Q: A phenylalanine, with a second one right beside it, stands out on a helix of the target, a hydrophobic surface binding protein from Helotiales. The binder is a 66-residue miniprotein.

The target sequence is: MVAIKNIFCFITAVTAATIYQRTPATILTDITTIDTNVNALTKAVDNYNGGFFDLLTVSSAESTLETSIKNAATDTANTSPLSSADSTNILNAINHLIPDIQQALDALVAKKTTFANAGVASTVEGDLANLKKETDTFGKNLLAISSSDVEPKLSATLSTIDNDFTNAEAAF

The starting binder is: QFSLFSDDDIEFMADFIIIMIIIIDALKDDDVDDETRKKLIKLAKRAIKIFRKWVEFKMEELRKKQ

Here is the predicted structure of the unmutated complex.
């Protein structure tokens, strides 16, 4: 009786873990996808001079970036706690995002008047708030699985990104 | 006073009409798979959202001139 119950609990636990487990490699791929989409947003915003097609391109790039951040947050929520080595690799990947994120935010702020002339300044402000919220959710999920030795550095890095979003929001 | 809309305004409106025609023609194609259909509908919704915001803005500008 006891041996049968133990076998059943083991099989159930293994099956559940296998179904819902993501790997650190998935999170690293998600971060690369976010970086690609950040740079695509920067390019779309740099090309934006008030035309409808360029504005549609900016809107599409923002939506794609938002989705990639949501996907990263979901994948991270389904990932087991990370080793110190995997936590360090993810921290390094997040650090590589920082200059690209700042470049995208600066590009948006530089185009504020152009967005306002198209009647979408409040829409862009809302998009910034959504991107910040989704980034905060991803960051919270990363901190929850990061190793204790990496957690303080990751927290500081994520706070830098959050401050960059706050500064961009204030400019709108 | 006959120019309530600038040349840029007219181009903005024309570009919206063009993209909507392209999307509608693409959606009428029986060979469009479900994934492409979802992307086209998403693009149409985005285009409409942008144009509606622009119209609201232009109507407020015109109201201020009265």
């Amino acid at each position: 009786m006891v041996a049968i119950k133990n076998i059943f609990c083991f099989i159930t636990a293994v099956t559940a873990a296998t179904i819902y487990q993501r790997t650190p490699a998935t999170i690293l791929t998600d971060i690369t996808t976010i970086d690609t989409n950040v740079n695509a947003l920067t390019k779309a915003v740099d090309n934006y001079n008030g035309g409808f097609f360029d504005l549609l391109t900016v809107s599409s790039a923002e939506s794609t970036l938002e989705t990639s951040i949501k996907n990263a947050a979901t994948d991270t929520a389904n990932t087991s706690p990370l080793s110190s080595a995997d936590s360090t690799n993810i921290l390094n990947a997040i650090n590589h995002l920082i200059p690209d994120i700042q470049q995208a935010l600066d590009a948006l702020v530089a185009k504020k008047t152009t967005f306002a002339n198209a009647g979408v300044a409040s829409t862009v402000e809302g998009d910034l708030a959504n991107l910040k919220k989704e980034t905060d959710t991803f960051g919270k999920n990363l901190l929850a699985i990061s190793s204790s030795d990496v957690e303080p550095k990751l927290s500081a890095t994520l706070s830098t990104i959050d401050n960059d979003f706050t500064n961009a929001e204030a400019a709108f | 006073q006959f120019s309530l809309f600038s040349d840029d305004d007219i181009e903005f409106m024309a570009d919206f009409i063009i993209i909507m025609i392209i999307i509608i023609d693409a959606l009428k194609d029986d060979d469009v798979d479900d994934e492409t259909r979802k992307k086209l509908i998403k693009l149409a919704k985005r285009a409409i959202k942008i144009f509606r915001k622009w119209v609201e803005f232009k109507m407020e500008e015109l109201r201020k001139k009265q």

How do they meet?

A: Every structure and outcome here is a model's prediction, and none is a measurement. The binder's first helix lies against that pair, target Phe52 and Phe53. Its second helix runs across target Leu55, Leu56 and nearby serines, and reaches target Asn117 to Gly119.

Q: The first candidate is Asp29Ser, in a binder loop with no lasting hold on the target. If I'm considering ordering it, should I expect better or worse binding?

A: Neither; predicted binding is about the same. Serine also stays clear of the target, so the lost charge probably matters little. The starting design remains the baseline, the design to beat.

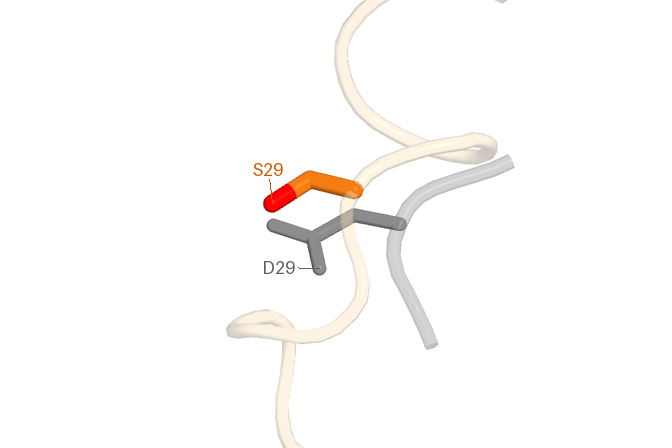
Asp29Ser, with the old side chain gray and the new one orange; target residues, blue in these close-ups, are too distant to appear here. Only one of the repeated predictions is pictured each time, with dashes for its possible hydrogen bonds; the text goes by what most predictions agree on, which may be fewer bonds.

Q: Binder Phe57, on the second helix, rests against target Asn117 and Gly119. Would Phe57Ile disrupt binding?

A: Yes, predicted binding is badly disrupted. The model cannot place this candidate with confidence, so its contacts are unknown. Glycine leaves backbone exposed, which a flat ring may cover better than a short, branched side chain.

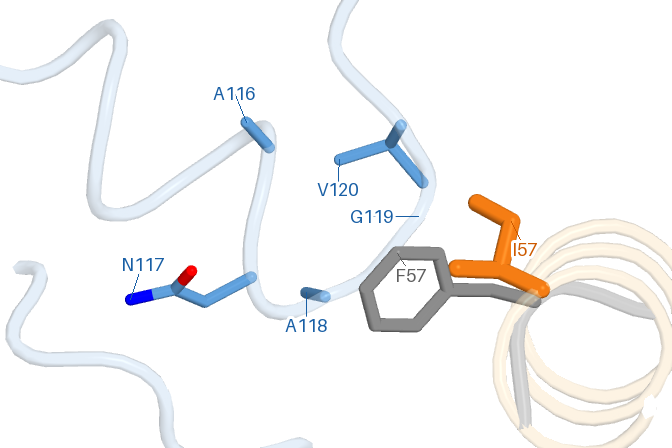
Phe57Ile, laid onto the earlier pose, beside target Ala116 to Val120.

Q: Binder Lys49, on the same helix, makes no consistent target contact. Does Lys49Gly outperform the baseline?

A: No, they are predicted to perform alike. Glycine makes no contact either, and although it tends to loosen helices, no cost shows here. The baseline keeps lysine.

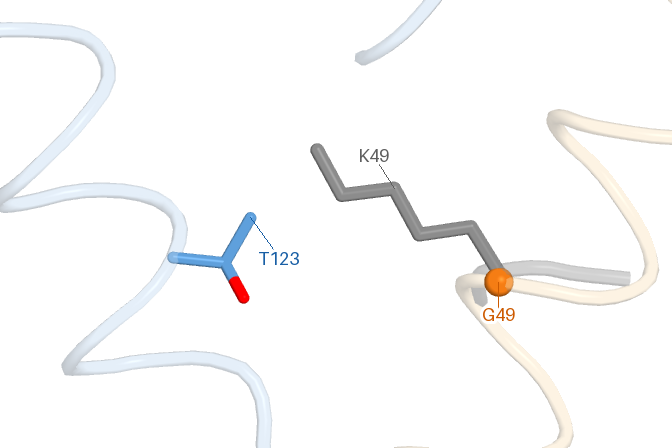
Lys49Gly near target Thr123.

Q: Binder Phe51, also on the second helix, only grazes target Phe52. Is Phe51Ser a help, a hindrance or neither?

A: A large hindrance, by prediction. Serine grazes the same residue, so the contacts don't explain the drop. The ring may support the binder's own fold.

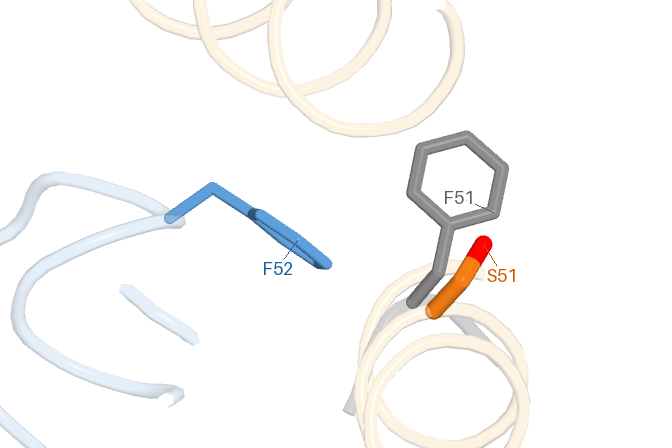
Phe51Ser beside target Phe52.

Q: Phe57Leu puts a different side chain where the binder's ring meets target Asn117 and Gly119. Better or worse than the baseline?

A: Worse; predicted binding drops sharply, and no reliable pose emerges. Leucine is hydrophobic and suits helices, which suggests that those qualities cannot substitute for the ring's size and shape.

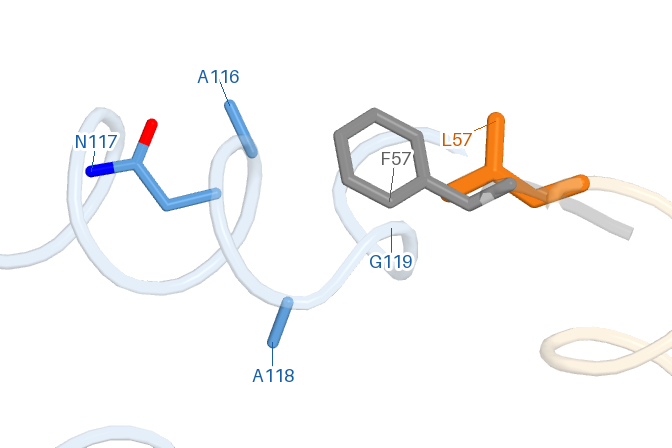
Phe57Leu beside target Ala116 to Gly119.

Q: Binder Lys53, on the second helix, brushes target Gly119, Val120 and Thr123. Would Lys53Met disrupt binding?

A: No, predicted binding looks undisturbed. Methionine settles against target Thr123, and binder Phe57 adds contact with target Ala118, without any clear benefit. This position seems to accept a long side chain, charged or not. Lysine stays.

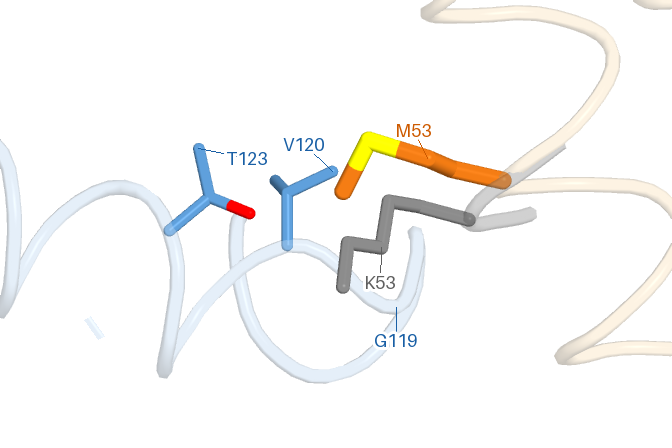
Lys53Met with target Gly119, Val120 and Thr123.

Q: Binder Arg46, on the second helix, lies along target Leu56, Ser59 and Ser60 and hydrogen-bonds to Ser59 and Ser63. Does Arg46Ile outperform the baseline?

A: No, it is predicted to underperform. Isoleucine keeps the packing, but its side chain cannot form hydrogen bonds. Binder Lys42 picks up a bond to target Ser63 and binder Ile19 reaches target Leu56, apparently too little to make up for arginine's bonds.

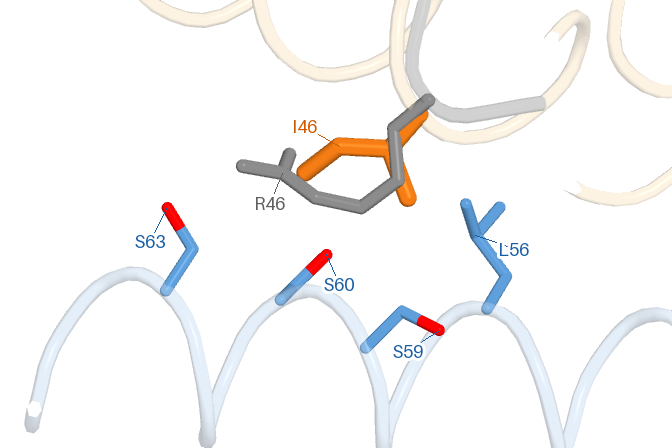
Arg46Ile with target Leu56, Ser59, Ser60 and Ser63.

Q: Binder Asp15, on the first helix, sits against target Phe52 and Phe53. What is the verdict on Asp15Arg?

A: The prediction makes it a serious hindrance. Arginine still touches both residues, but binder Arg46 loses its hydrogen bond to target Ser63. A bulky, positive side chain may suit this spot poorly and shift the binder.

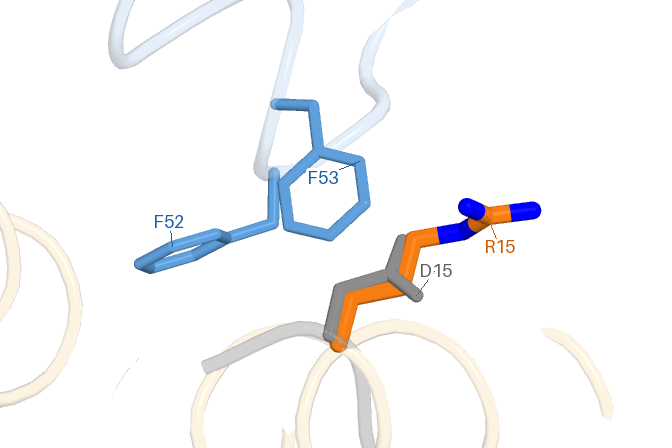
Asp15Arg with target Phe52 and Phe53.

Q: Binder Phe12, on the first helix, covers target Gly51 and Phe52. Should I expect better or worse binding from Phe12Met?

A: Much worse, according to the model. Methionine touches target Phe52 and Ala118 but leaves Gly51, and binder Phe57 loses target Asn117. A rigid ring probably seats the binder here in a way that a flexible chain cannot.

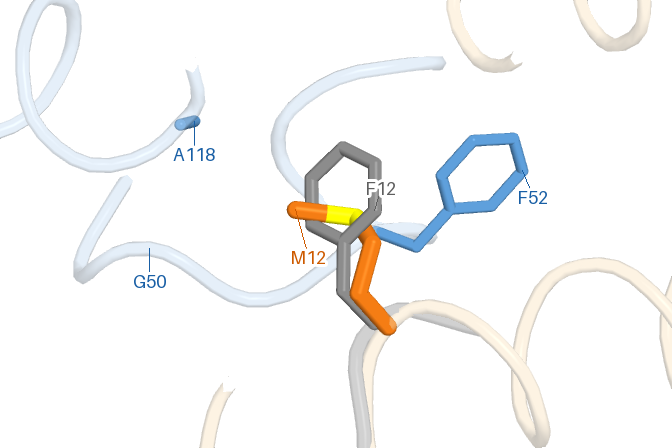
Phe12Met, with the old binder laid onto the new pose, near target Gly50, Phe52 and Ala118.

Q: Would Phe57Asn, a polar replacement for the binder's ring at target Asn117 and Gly119, disrupt binding?

A: Yes, severely, in the prediction. Asparagine hydrogen-bonds to target Ser122 and the backbone of Gly119. Binder Trp54 also bonds to the backbone of target Ala118, and binder Phe12 reaches target Leu55. Exposed polar groups can bond to water anyway, so these gains likely fail to repay the loss of the ring.

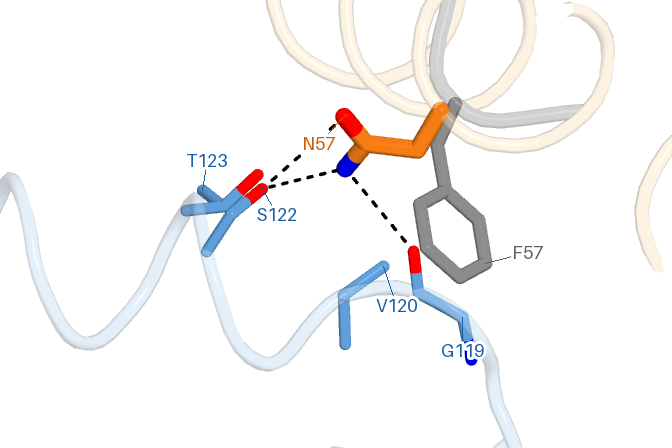
Phe57Asn, with the old binder laid onto the new pose, near target Gly119, Val120, Ser122 and Thr123.

Q: Asp15Glu lengthens the binder's acidic side chain against target Phe52 and Phe53 by one carbon. Does it outperform the baseline?

A: Yes, it is predicted to outperform, and it becomes the baseline. Glutamate keeps the packing and hydrogen-bonds to the backbone of both phenylalanines, while binder Phe12 gains target Leu55. The extra length probably brings the carboxylate to backbone NH groups near the start of the target's helix. Such a site favors negative charge, which would also fit arginine's poor showing.

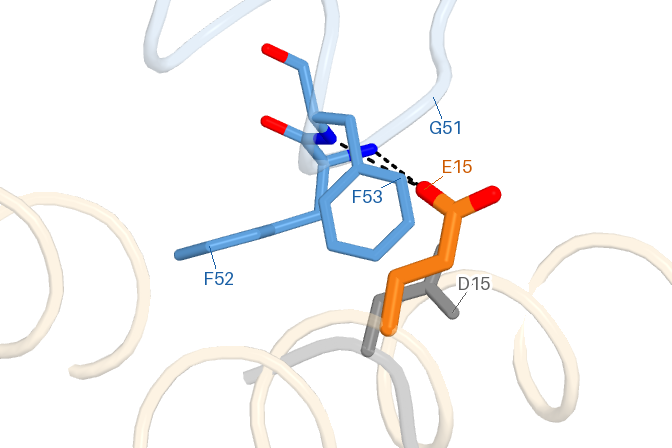
Asp15Glu with target Gly51, Phe52 and Phe53.

Q: Binder Phe16, on the first helix, leans on target Phe52. Does Phe16Lys help, hinder or neither?

A: It is predicted to hinder greatly, and the model finds no dependable placement for it. Trading a ring for a charge probably spoils the nonpolar surroundings of target Phe52.

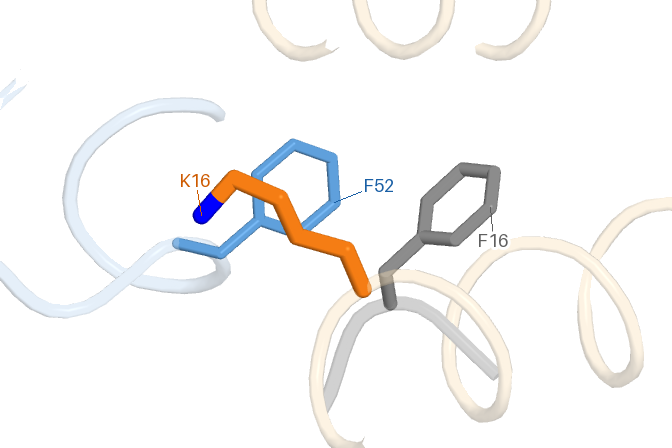
Phe16Lys beside target Phe52.

Q: With Glu15 in the baseline, binder Phe57 still lies against target Asn117 and Gly119. Is Phe57Leu better or worse in this setting?

A: Worse; predicted binding falls steeply. Leucine only skims target Gly119, Ser122 and Thr123. Binder Trp54 trades its packing against target Ala118 for a backbone hydrogen bond, and binder Ile50 reaches target Ser59. As with isoleucine and asparagine, the likely problem is the missing broad, flat face.

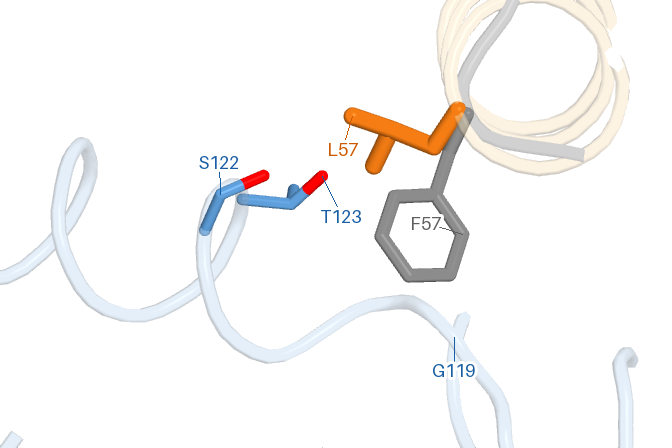
Phe57Leu, with the old binder laid onto the new pose, near target Gly119, Ser122 and Thr123.

Q: Binder Lys42, on the second helix, makes glancing contact with target Ser63. Would Lys42Ser disrupt binding?

A: No, computed binding is essentially unchanged. Serine has no lasting contact with the target, so lysine's touch apparently contributes little. The replacement is not carried forward.

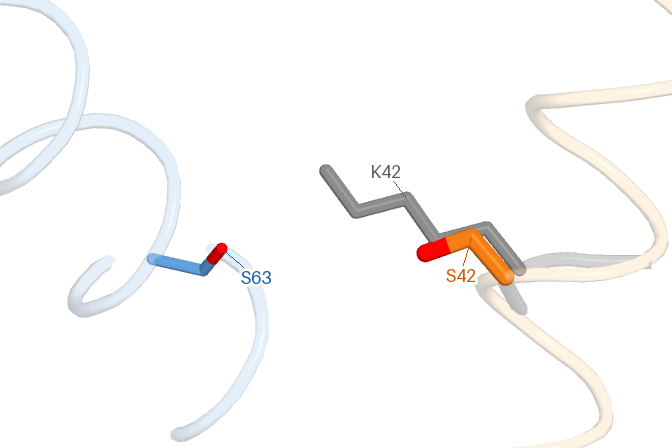
Lys42Ser near target Ser63.

Q: In this baseline, binder Ile19 on the first helix presses against target Phe52. Does Ile19Met outperform it?

A: No, the model has them performing alike. Methionine touches target Phe53 and Leu56 as well as Phe52, but its wider reach may be offset by the cost of holding a flexible chain still. Isoleucine stays.

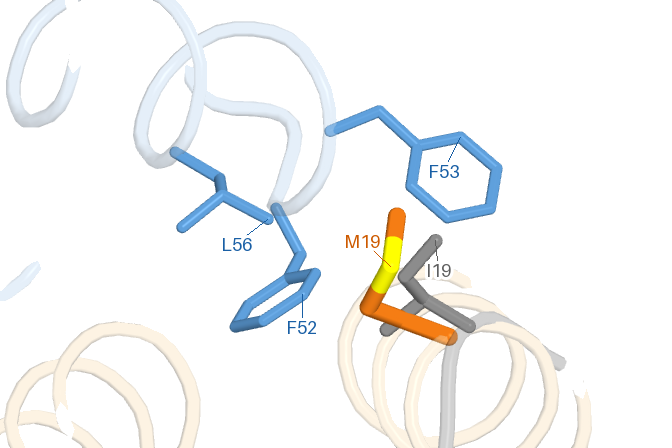
Ile19Met with target Phe52, Phe53 and Leu56.

Q: Binder Ile50, on the second helix, nestles among target Phe52, Leu55 and Leu56. What is the verdict on Ile50Leu?

A: A predicted help, and it joins Glu15 in the baseline. Leucine keeps target Leu55 and Leu56 and exchanges Phe52 for Ser59. Binder Glu15 stops packing against target Phe52 but retains its backbone bonds. Leucine branches farther from the backbone than isoleucine, which may fit this surface better and also favors the binder's helix.

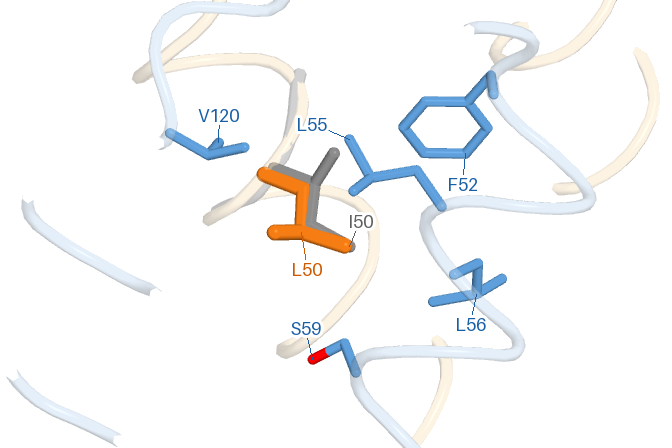
Ile50Leu with target Phe52, Leu55, Leu56, Ser59 and Val120.

Q: Binder Arg46 still spans target Leu56, Ser59 and Ser60, with hydrogen bonds to Ser59 and Ser63. Would an Arg46His candidate bind better or worse?

A: Far worse, the model predicts. Histidine has only faint contact with target Leu56 and Ser59, and the bonds are gone. It seems too short for either job, whereas isoleucine at least preserves the packing.

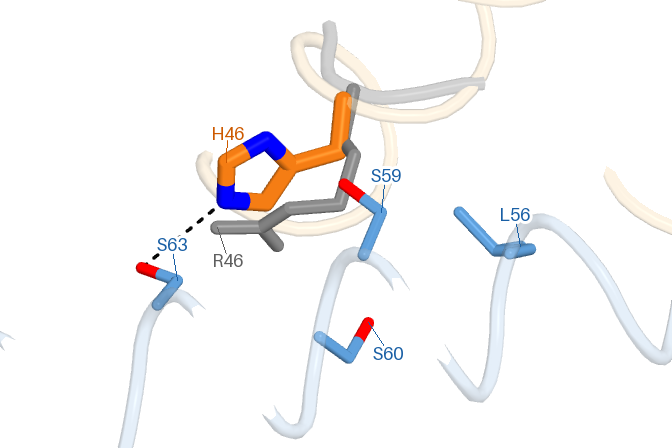
Arg46His with target Leu56, Ser59, Ser60 and Ser63.

Q: Binder Glu15 bonds to the backbone of target Phe52 and Phe53 and rests on the latter. With Leu50 present, would Glu15Asp disrupt binding?

A: Yes, predicted binding weakens. Aspartate just brushes target Phe52 and makes no backbone bonds, and binder Phe12 loses target Leu55. A new hydrogen bond from binder Lys53 to target Thr123 does not compensate. With the charge unchanged, reach is the likely difference, and glutamate stays.

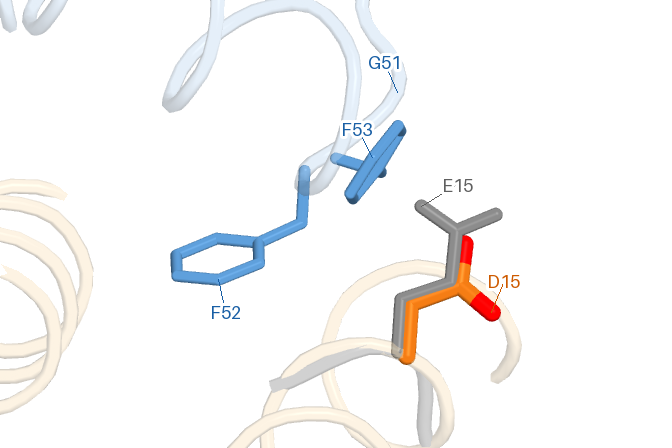
Glu15Asp with target Gly51, Phe52 and Phe53.

Q: Which design comes out best overall?

A: The one carrying Asp15Glu and Ile50Leu. It is predicted to bind far better than the start, with a confidently modelled interface.

Its sequence is: QFSLFSDDDIEFMAEFIIIMIIIIDALKDDDVDDETRKKLIKLAKRAIKLFRKWVEFKMEELRKKQ

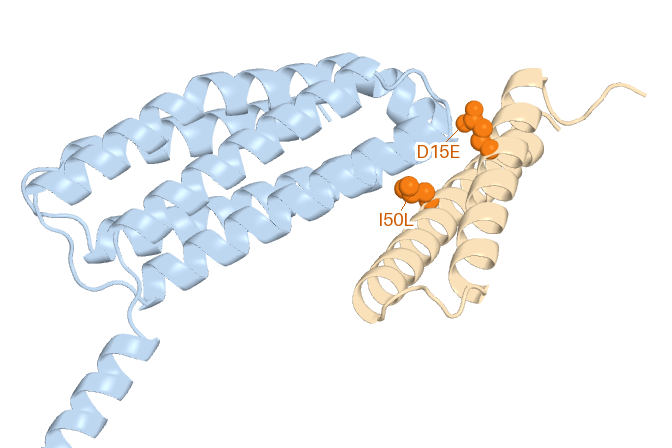
The final complex, with the target pale blue, the binder pale orange and the side chains changed by Asp15Glu and Ile50Leu as orange spheres.

Q: What does this target want from a binder?

A: The predictions favor nonpolar cover for target Phe52 and Phe53, with phenylalanine at binder positions 12 and 16 and a hydrophobic side chain, isoleucine or methionine, at 19. Binder position 15 does best with glutamate, an acid long enough to reach the backbone of that pair.

Along the target's helix, they favor leucine at binder position 50 against target Leu55 and Leu56, and arginine at binder position 46, which both packs and bonds to the serines. Target Asn117 and Gly119 are best met by the ring of binder Phe57. Binder Ile18, Leu43, Ala47 and Trp54 also line the interface, but no candidate tests them.

Binder positions 29, 42, 49 and 53 tolerate the replacements tried, without predicted gain. The predictions argue against replacing the binder's rings at 12, 16 and 57 with non-aromatic side chains, shortening Arg46, putting a positive charge at 15, or shrinking Phe51 merely because it hardly meets the target.